The chemical problem posed by this site on the bacterial glutaredoxin-like protein NrdH was one of mixed character. Aromatic and aliphatic side chains lay among polar groups, charges of both signs and exposed loop backbone, so a binder had to cover nonpolar surface while accommodating the hydrogen-bonding groups beside it. The binder was a nanobody (VHH), numbered here sequentially along its chain and not by an antibody scheme. Every complex was a computer model, and every outcome was a prediction drawn from such models, not a measurement.

Target sequence: MTAINIKSARVVIYTTLRCPHCQHLKRWLKRNKVPFLDFNVGKPGKMQKQFFEIGGQTVPLIVIGSNKFVGFNPNQLKKVLQREGLL

Starting nanobody: EVQLVESGGGLVQPGGSLRLSCAASGRTSSILDMGWFRQAPGQEREFVALIIISTGRTDYSDSAKGRFTISRDNAKNTVYLQMNSLKPEDTGVYFCAALVSGLFNRFYWGQGTQVTVSS

The two are predicted to dock like this:
């Protein structure tokens, strides 16, 4: 049985340090056993550049497939993850 | 919310100098970092320099190192970019940016100031 990594878009989050809601999001994903990539966009580099190129302004920003979600809304996030077979 | 206003751009010959200013207003006590980005026509916006407000630590792009200096006036909520030994490749719109803490952290941008280096 193939796990989360193969079929569904990976969960990618864009975060900074000194960001309580970014930490809440990460804890929630870990508690629900949802794998994710965490891109720190507080520092210059490729990940920050990518964040601005996709129209990013506010963190946390959550990307699942073609969908983008600003901030952390657990009810919305749960529904999207269930639809994608990740939760 | 934070507002950023840049000034000091202009036309200068290669080898010349300019000093850009970025004045911040609004929730300035919540500013974590300030910095400069630039964008040439037909190119993507690129990082130039940043300063961490709490520590004063700075970082520079490779193209800026040794020629540009970011600095801050604590009393005025203003950052500066001193640009020396300017080259035609430095031509572009220079944007001030700030990372601001809040319920969520957010990047704010100024309107930009044009720098043109032309012989």

In the starting model, binder CDR3 residues L103 to F107 ran along the target, forming backbone hydrogen bonds with its V59 and Q57. Binder framework residues F37 and W109 met target F52, while binder F47 and L50 met target P44. Each design was built from, and compared with, the best one so far, termed the incumbent.

The CDR3 pair F104H/N105I was predicted to bind far worse. Binder F104 had rested against target H21, T58 and G71, while N105 had touched target C19 and hydrogen-bonded to T16 and the backbones of R18 and V59. Isoleucine lacks side-chain hydrogen bonding and branches close to the main chain, but the model gave no reliable placement, and neither substitution could be singled out.

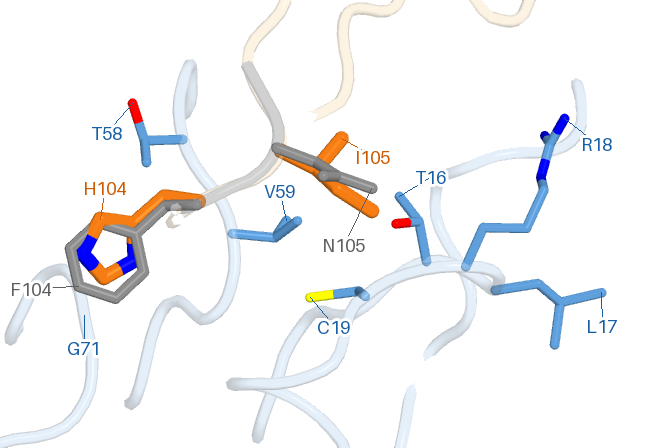
F104H/N105I overlaid on the incumbent's pose near target T16, R18, C19 and T58, with old side chains gray, new ones orange and target residues blue. Only one of the repeated predictions is pictured each time, with dashes for its possible hydrogen bonds; the description keeps to bonds found in a majority of the models.

F107L, also in CDR3, was predicted to be very harmful on its own. The phenylalanine had lain against target V41, F51 and F52, with its backbone bonded to Q57, whereas the leucine variant had no dependable binding mode. Since leucine is also hydrophobic, this patch probably needed the size or flat face of a ring.

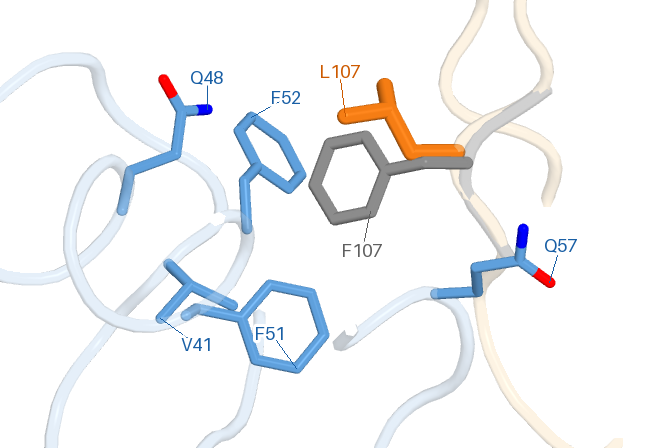
F107L overlaid on the incumbent's pose beside target V41, F51, F52 and Q57.

L50W/F107W was predicted to bind better and became the incumbent. In CDR2, W50 kept the leucine's contact with target P44, and aromatic faces generally suit proline rings. W107 preserved the phenylalanine's contacts and extended to target T16 and V59. Fuller coverage of nonpolar surface was a plausible explanation, although the two substitutions shared the credit.

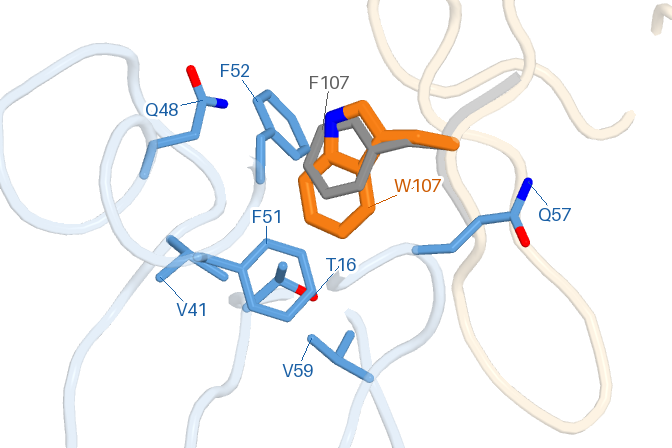
F107W among target T16, V41, F51, F52 and V59.

N105T/W107I was predicted to bind far worse, and its position on the target was uncertain. It removed both the binder amide that reached target T16 and R18 and the ring that covered F51 and F52. The result was consistent with an aromatic preference at binder position 107, without isolating it.

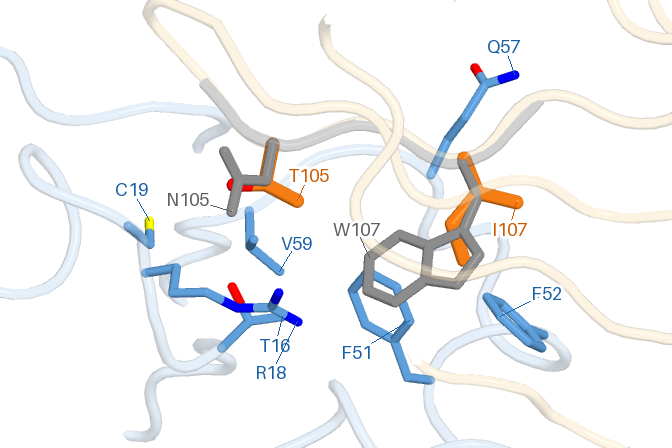
N105T/W107I overlaid on the incumbent's pose near target T16, R18, F51 and F52.

In CDR1, D33W was predicted to be strongly harmful. The aspartate's salt bridge to target R18 gave way to a hydrogen bond with the backbone of target G42, and binder L32 also lost its contact with R18. New contacts from binder W50 to target K43 and binder F104 to target P60 did not compensate. The lost charge, the added bulk or both may have been responsible.

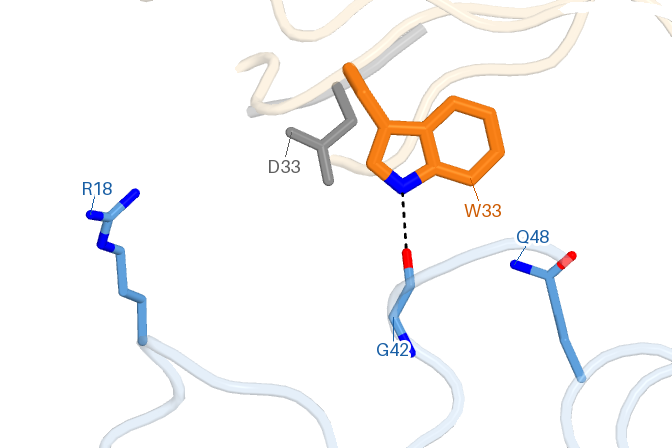
D33W near target R18, G42 and Q48.

The CDR3 substitutions L99F/F104Y were predicted to be harmless, with no gain to displace the incumbent. Binder L99 had only grazed target T16, whereas F99 lay against both T16 and V59. Y104 kept the phenylalanine's partners, reached target P60 and hydrogen-bonded to the backbone of F72. However, binder N105 lost its bond to target T16, and the fuller interface brought no predicted advantage.

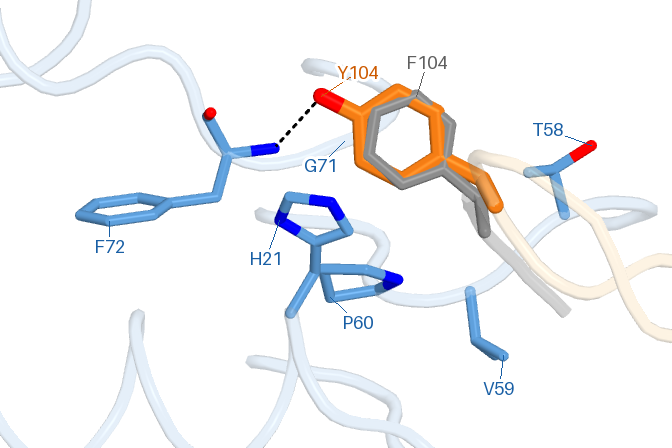
F104Y beside target H21, T58, P60, G71 and F72.

F104Y/W107L was predicted to bind far worse, with no convincing arrangement of the complex. Tyrosine at binder position 104 had just been tolerated, while leucine at 107 had already been damaging alone. Removal of the ring from target V41, F51 and F52 was therefore the likelier cause.

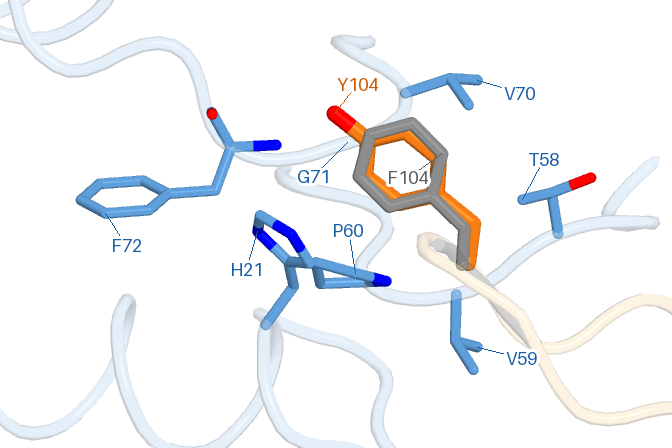
F104Y overlaid on the incumbent's pose near target H21, T58, G71 and F72.

D59E/W107F left predicted binding about the same, and the incumbent stood. Binder position 59, in CDR2, made no consistent contact with either acidic side chain. F107 gave up target T16 and V59 but held V41, F51, F52 and the backbone bond to Q57, while binder L99 moved into contact with T16. Phenylalanine thus appeared adequate when W50 was present, a caution against assigning the earlier gain to W107 alone.

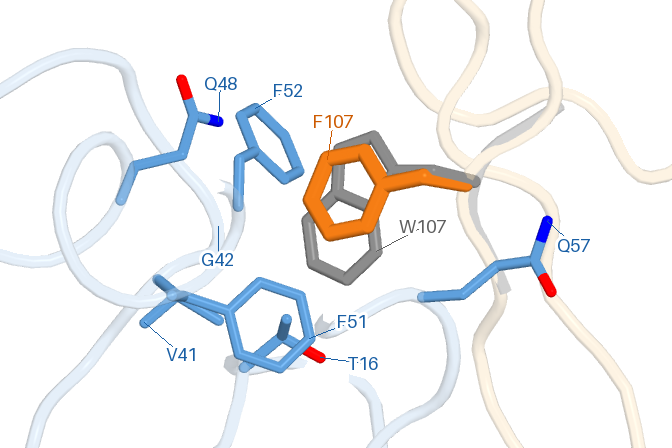
W107F among target T16, V41, F51, F52 and Q57.

N105D was also predicted to be harmless and was not adopted. Aspartate kept the bonds to target T16 and V59 and the contact with C19, but lost the bond to the R18 backbone. Binder L103 gained a contact with target P20 and a backbone bond to H21, while binder L32 and D33 let go of target R18. The D33 salt bridge was apparently expendable here, so its loss might not fully explain the D33W result.

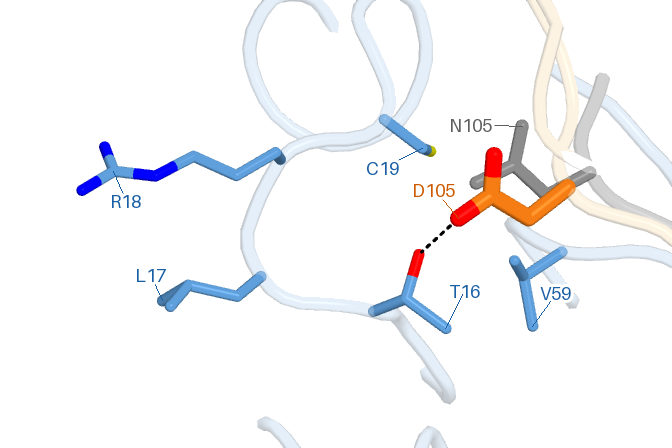
N105D beside target T16, R18, C19 and V59.

For R106D/W107F, the prediction was far worse binding. Binder R106 had lain along target Q57 and hydrogen-bonded to it, whereas the shorter aspartate engaged T58 instead. F107 retained target F51, F52 and the Q57 backbone bond but no longer reached T16, V41 or V59. Because phenylalanine had been tolerated before, the shortening and charge reversal at 106 were the stronger suspects.

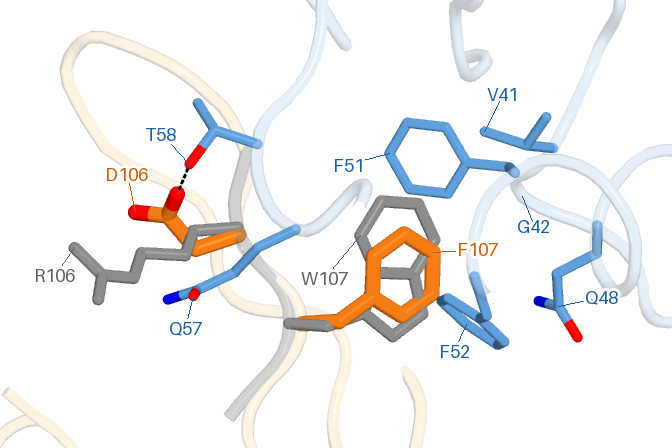
R106D/W107F near target F51, F52, Q57 and T58.

F104Q was predicted to be helpful and was carried into the incumbent. Glutamine met the same target residues as phenylalanine, namely H21, T58 and G71, so a ring was unnecessary here. The visible gain was next door, where binder L103 acquired a contact with target P20 and a backbone hydrogen bond to H21. A slimmer, flexible side chain may have let the loop settle closer, although the same L103 contacts had accompanied N105D without a net benefit.

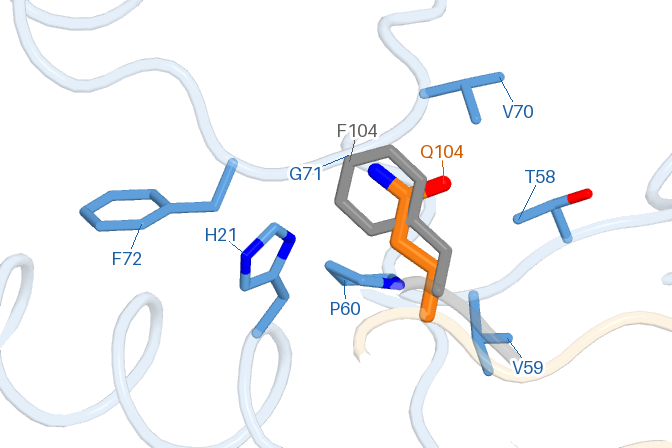
F104Q beside target H21, T58 and G71.

G102L/N105T was predicted to bind worse. Binder G102 had brushed target P20, and leucine found no lasting partner. T105 touched target C19 and V59 and kept the V59 backbone bond, but lost the bonds to T16 and R18. Binder L103 also lost its hold on target P20 and H21. Replacing glycine may have restricted the loop's shape, though the threonine could also have contributed.

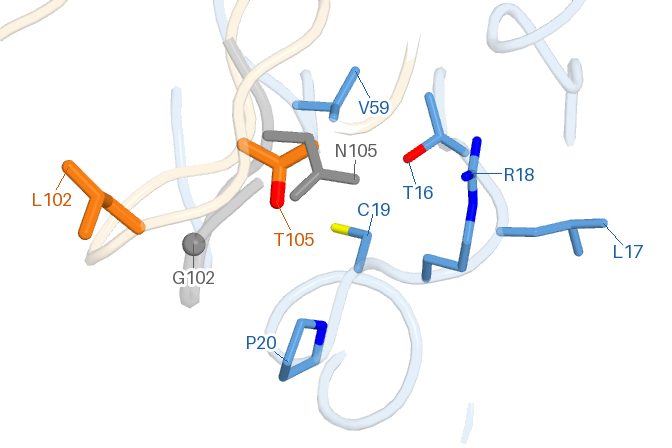
G102L/N105T near target T16, R18, C19, P20 and V59.

D33G/N105T was predicted to be very harmful. In this incumbent, binder D33 only skimmed target G42, and glycine made no stable contact. T105 kept the bonds to the target R18 and V59 backbones but lost the one to T16. These modest changes did not account for so large a decline, and an effect of glycine on CDR1 shape remained conjecture.

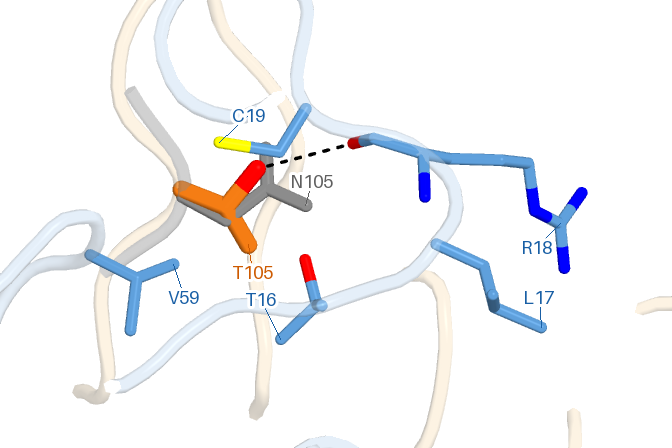
N105T beside target T16, R18, C19 and V59.

N105Y/W107G was predicted to bind far worse and yielded no trustworthy complex. It put a large ring where the compact asparagine had fitted beside target T16 and C19, and removed the side chain that had covered V41, F51 and F52. Crowding at the first site or a void at the second could each have sufficed.

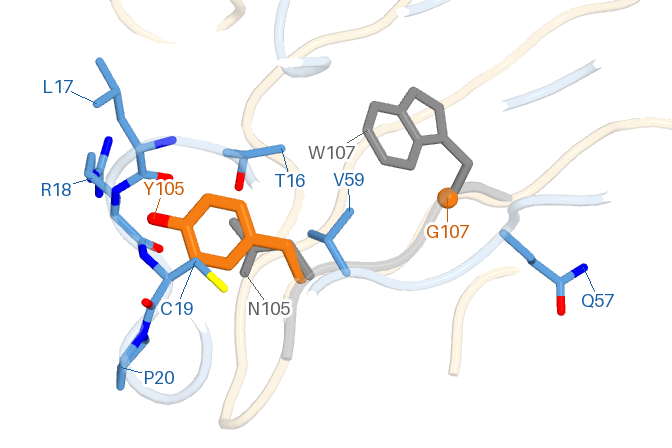
N105Y/W107G overlaid on the incumbent's pose near target T16, C19, Q57 and V59.

L99R/L103R was predicted to be harmless, leaving the incumbent in place. Binder position 99 remained at the fringe of the interface. R103 lost target P20 but kept both the contact and the backbone bond with H21, while binder N105 traded a contact with target C19 for one with V59. A backbone bond needs no particular side chain, which may explain the tolerance for arginine.

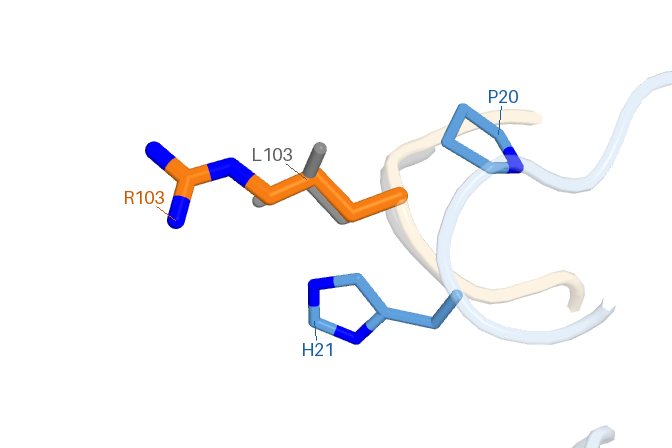
L103R beside target P20 and H21.

N105T/W107Y was predicted to bind far worse. Binder T105 retained only its interactions with target V59. Y107 still lay against target F51 and F52 and bonded to the Q57 backbone, but exchanged nonpolar contacts with T16, V41 and V59 for hydrogen bonds to Q48 and the V41 backbone. The hydroxyl may have suited this patch poorly, but threonine had appeared only in weaker designs, so tyrosine could not be blamed separately.

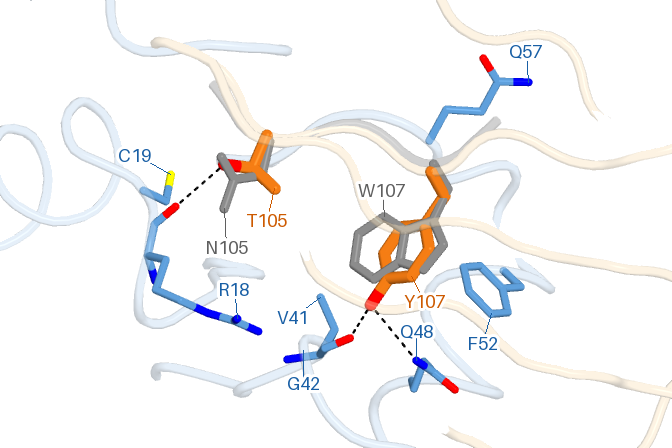
N105T/W107Y near target R18, C19, V41, Q48 and F52.

N105L produced no appreciable change in predicted binding and was not retained. Leucine gave up the hydrogen bonds to target T16 and R18, lay against R18 and C19, and preserved the V59 backbone bond. The asparagine's side-chain bonds were therefore replaceable. Asparagine, aspartate and leucine all branch at the gamma carbon, whereas threonine and isoleucine branch at the beta carbon, suggesting that shape mattered more than polarity.

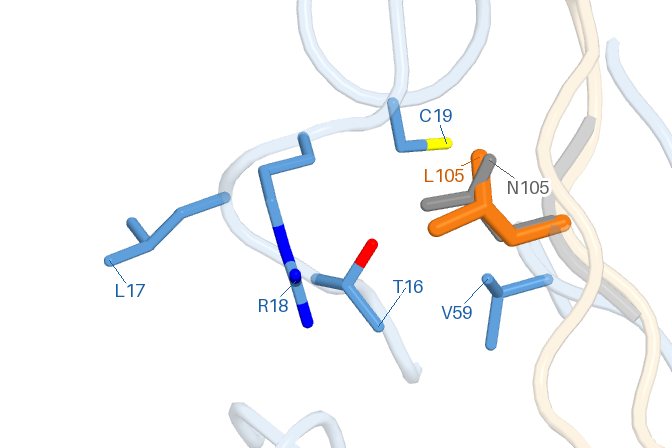
N105L beside target T16, R18, C19 and V59.

L32I/L103E was predicted to be harmful. Binder position 32 made only glancing contact with target R18 before and after. E103 kept the contact and backbone bond with target H21 and lost P20, just as the tolerated arginine had. The contacts therefore did not explain the difference, which could have arisen from the negative charge or from an effect of isoleucine on CDR1.

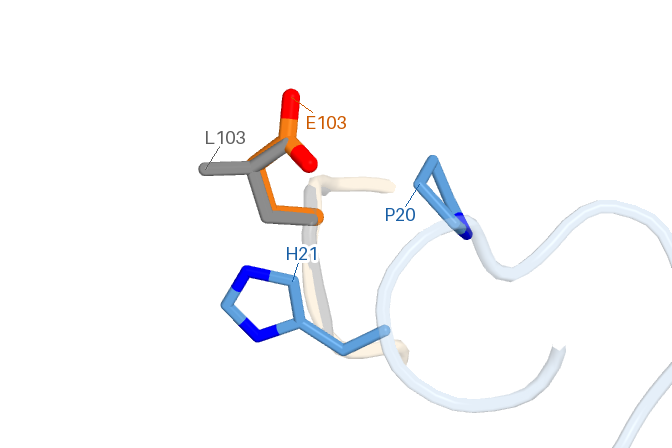
L103E beside target P20 and H21.

L32N/L99M was predicted to bind better and became the incumbent. The two binder leucines had made marginal contact with target R18 and G42, respectively, and neither replacement engaged the target consistently. Binder N105 also lost its contact with target C19. The contacts offered no explanation for the gain, although reduced exposure of nonpolar surface or better loop packing was conceivable.

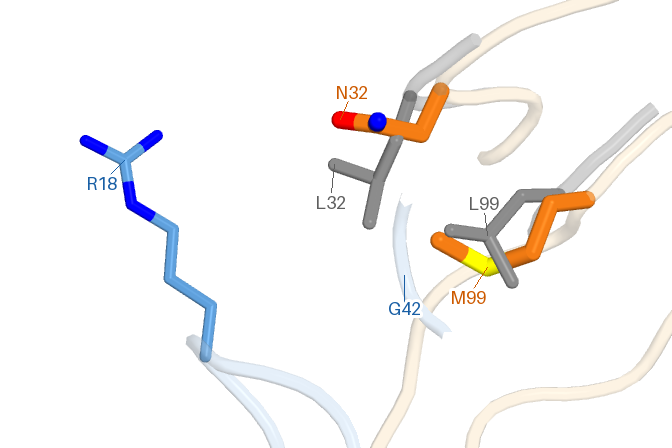
L32N/L99M near target R18 and G42.

That design was the best overall. It carried L32N, L50W, L99M, F104Q and F107W, had a confidently modelled interface, and was predicted to bind far better than the starting nanobody.

Final nanobody: EVQLVESGGGLVQPGGSLRLSCAASGRTSSINDMGWFRQAPGQEREFVAWIIISTGRTDYSDSAKGRFTISRDNAKNTVYLQMNSLKPEDTGVYFCAAMVSGLQNRWYWGQGTQVTVSS

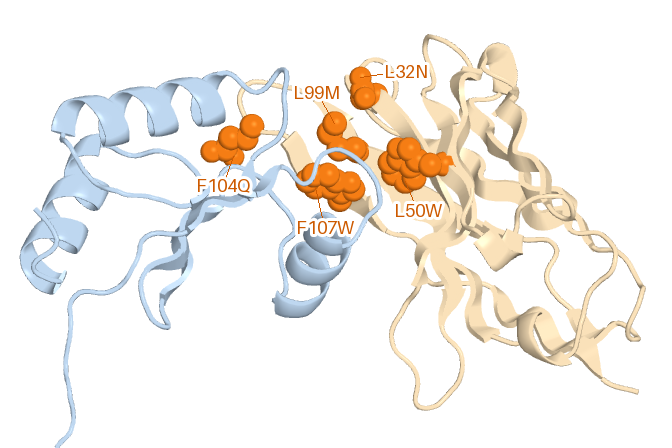
The final complex, with the target pale blue, the binder pale orange and side chains that differ from the start shown as orange spheres.

Taken together, the predictions favored a CDR3 held by backbone hydrogen bonds from binder positions 103, 105 and 107 to target H21, V59 and Q57. Position 107 called for tryptophan or phenylalanine against target V41, F51 and F52. Position 105 accepted asparagine, aspartate or leucine, and glutamine was preferred to phenylalanine at 104. Leucine or arginine served at 103, and arginine was best kept at 106, although it made no steady contact in the final model. Around this loop, binder F47 and W50 covered target P44, binder F37 and W109 covered target F52, and binder E44 paired with target K49. Of these supporting positions, only 50 was varied.

The clearest substitutions to avoid were leucine at binder position 107 and tryptophan at 33, each predicted to be very harmful alone. Evidence from paired substitutions also weighed against beta-branched residues or tyrosine at 105, isoleucine, glycine or tyrosine at 107, acidic residues at 103 and 106, glycine at 33 and leucine at 102. Overall, the predictions favored an aromatic anchor and side chains that fitted around the backbone pairing, and additional contacts alone did not ensure a gain.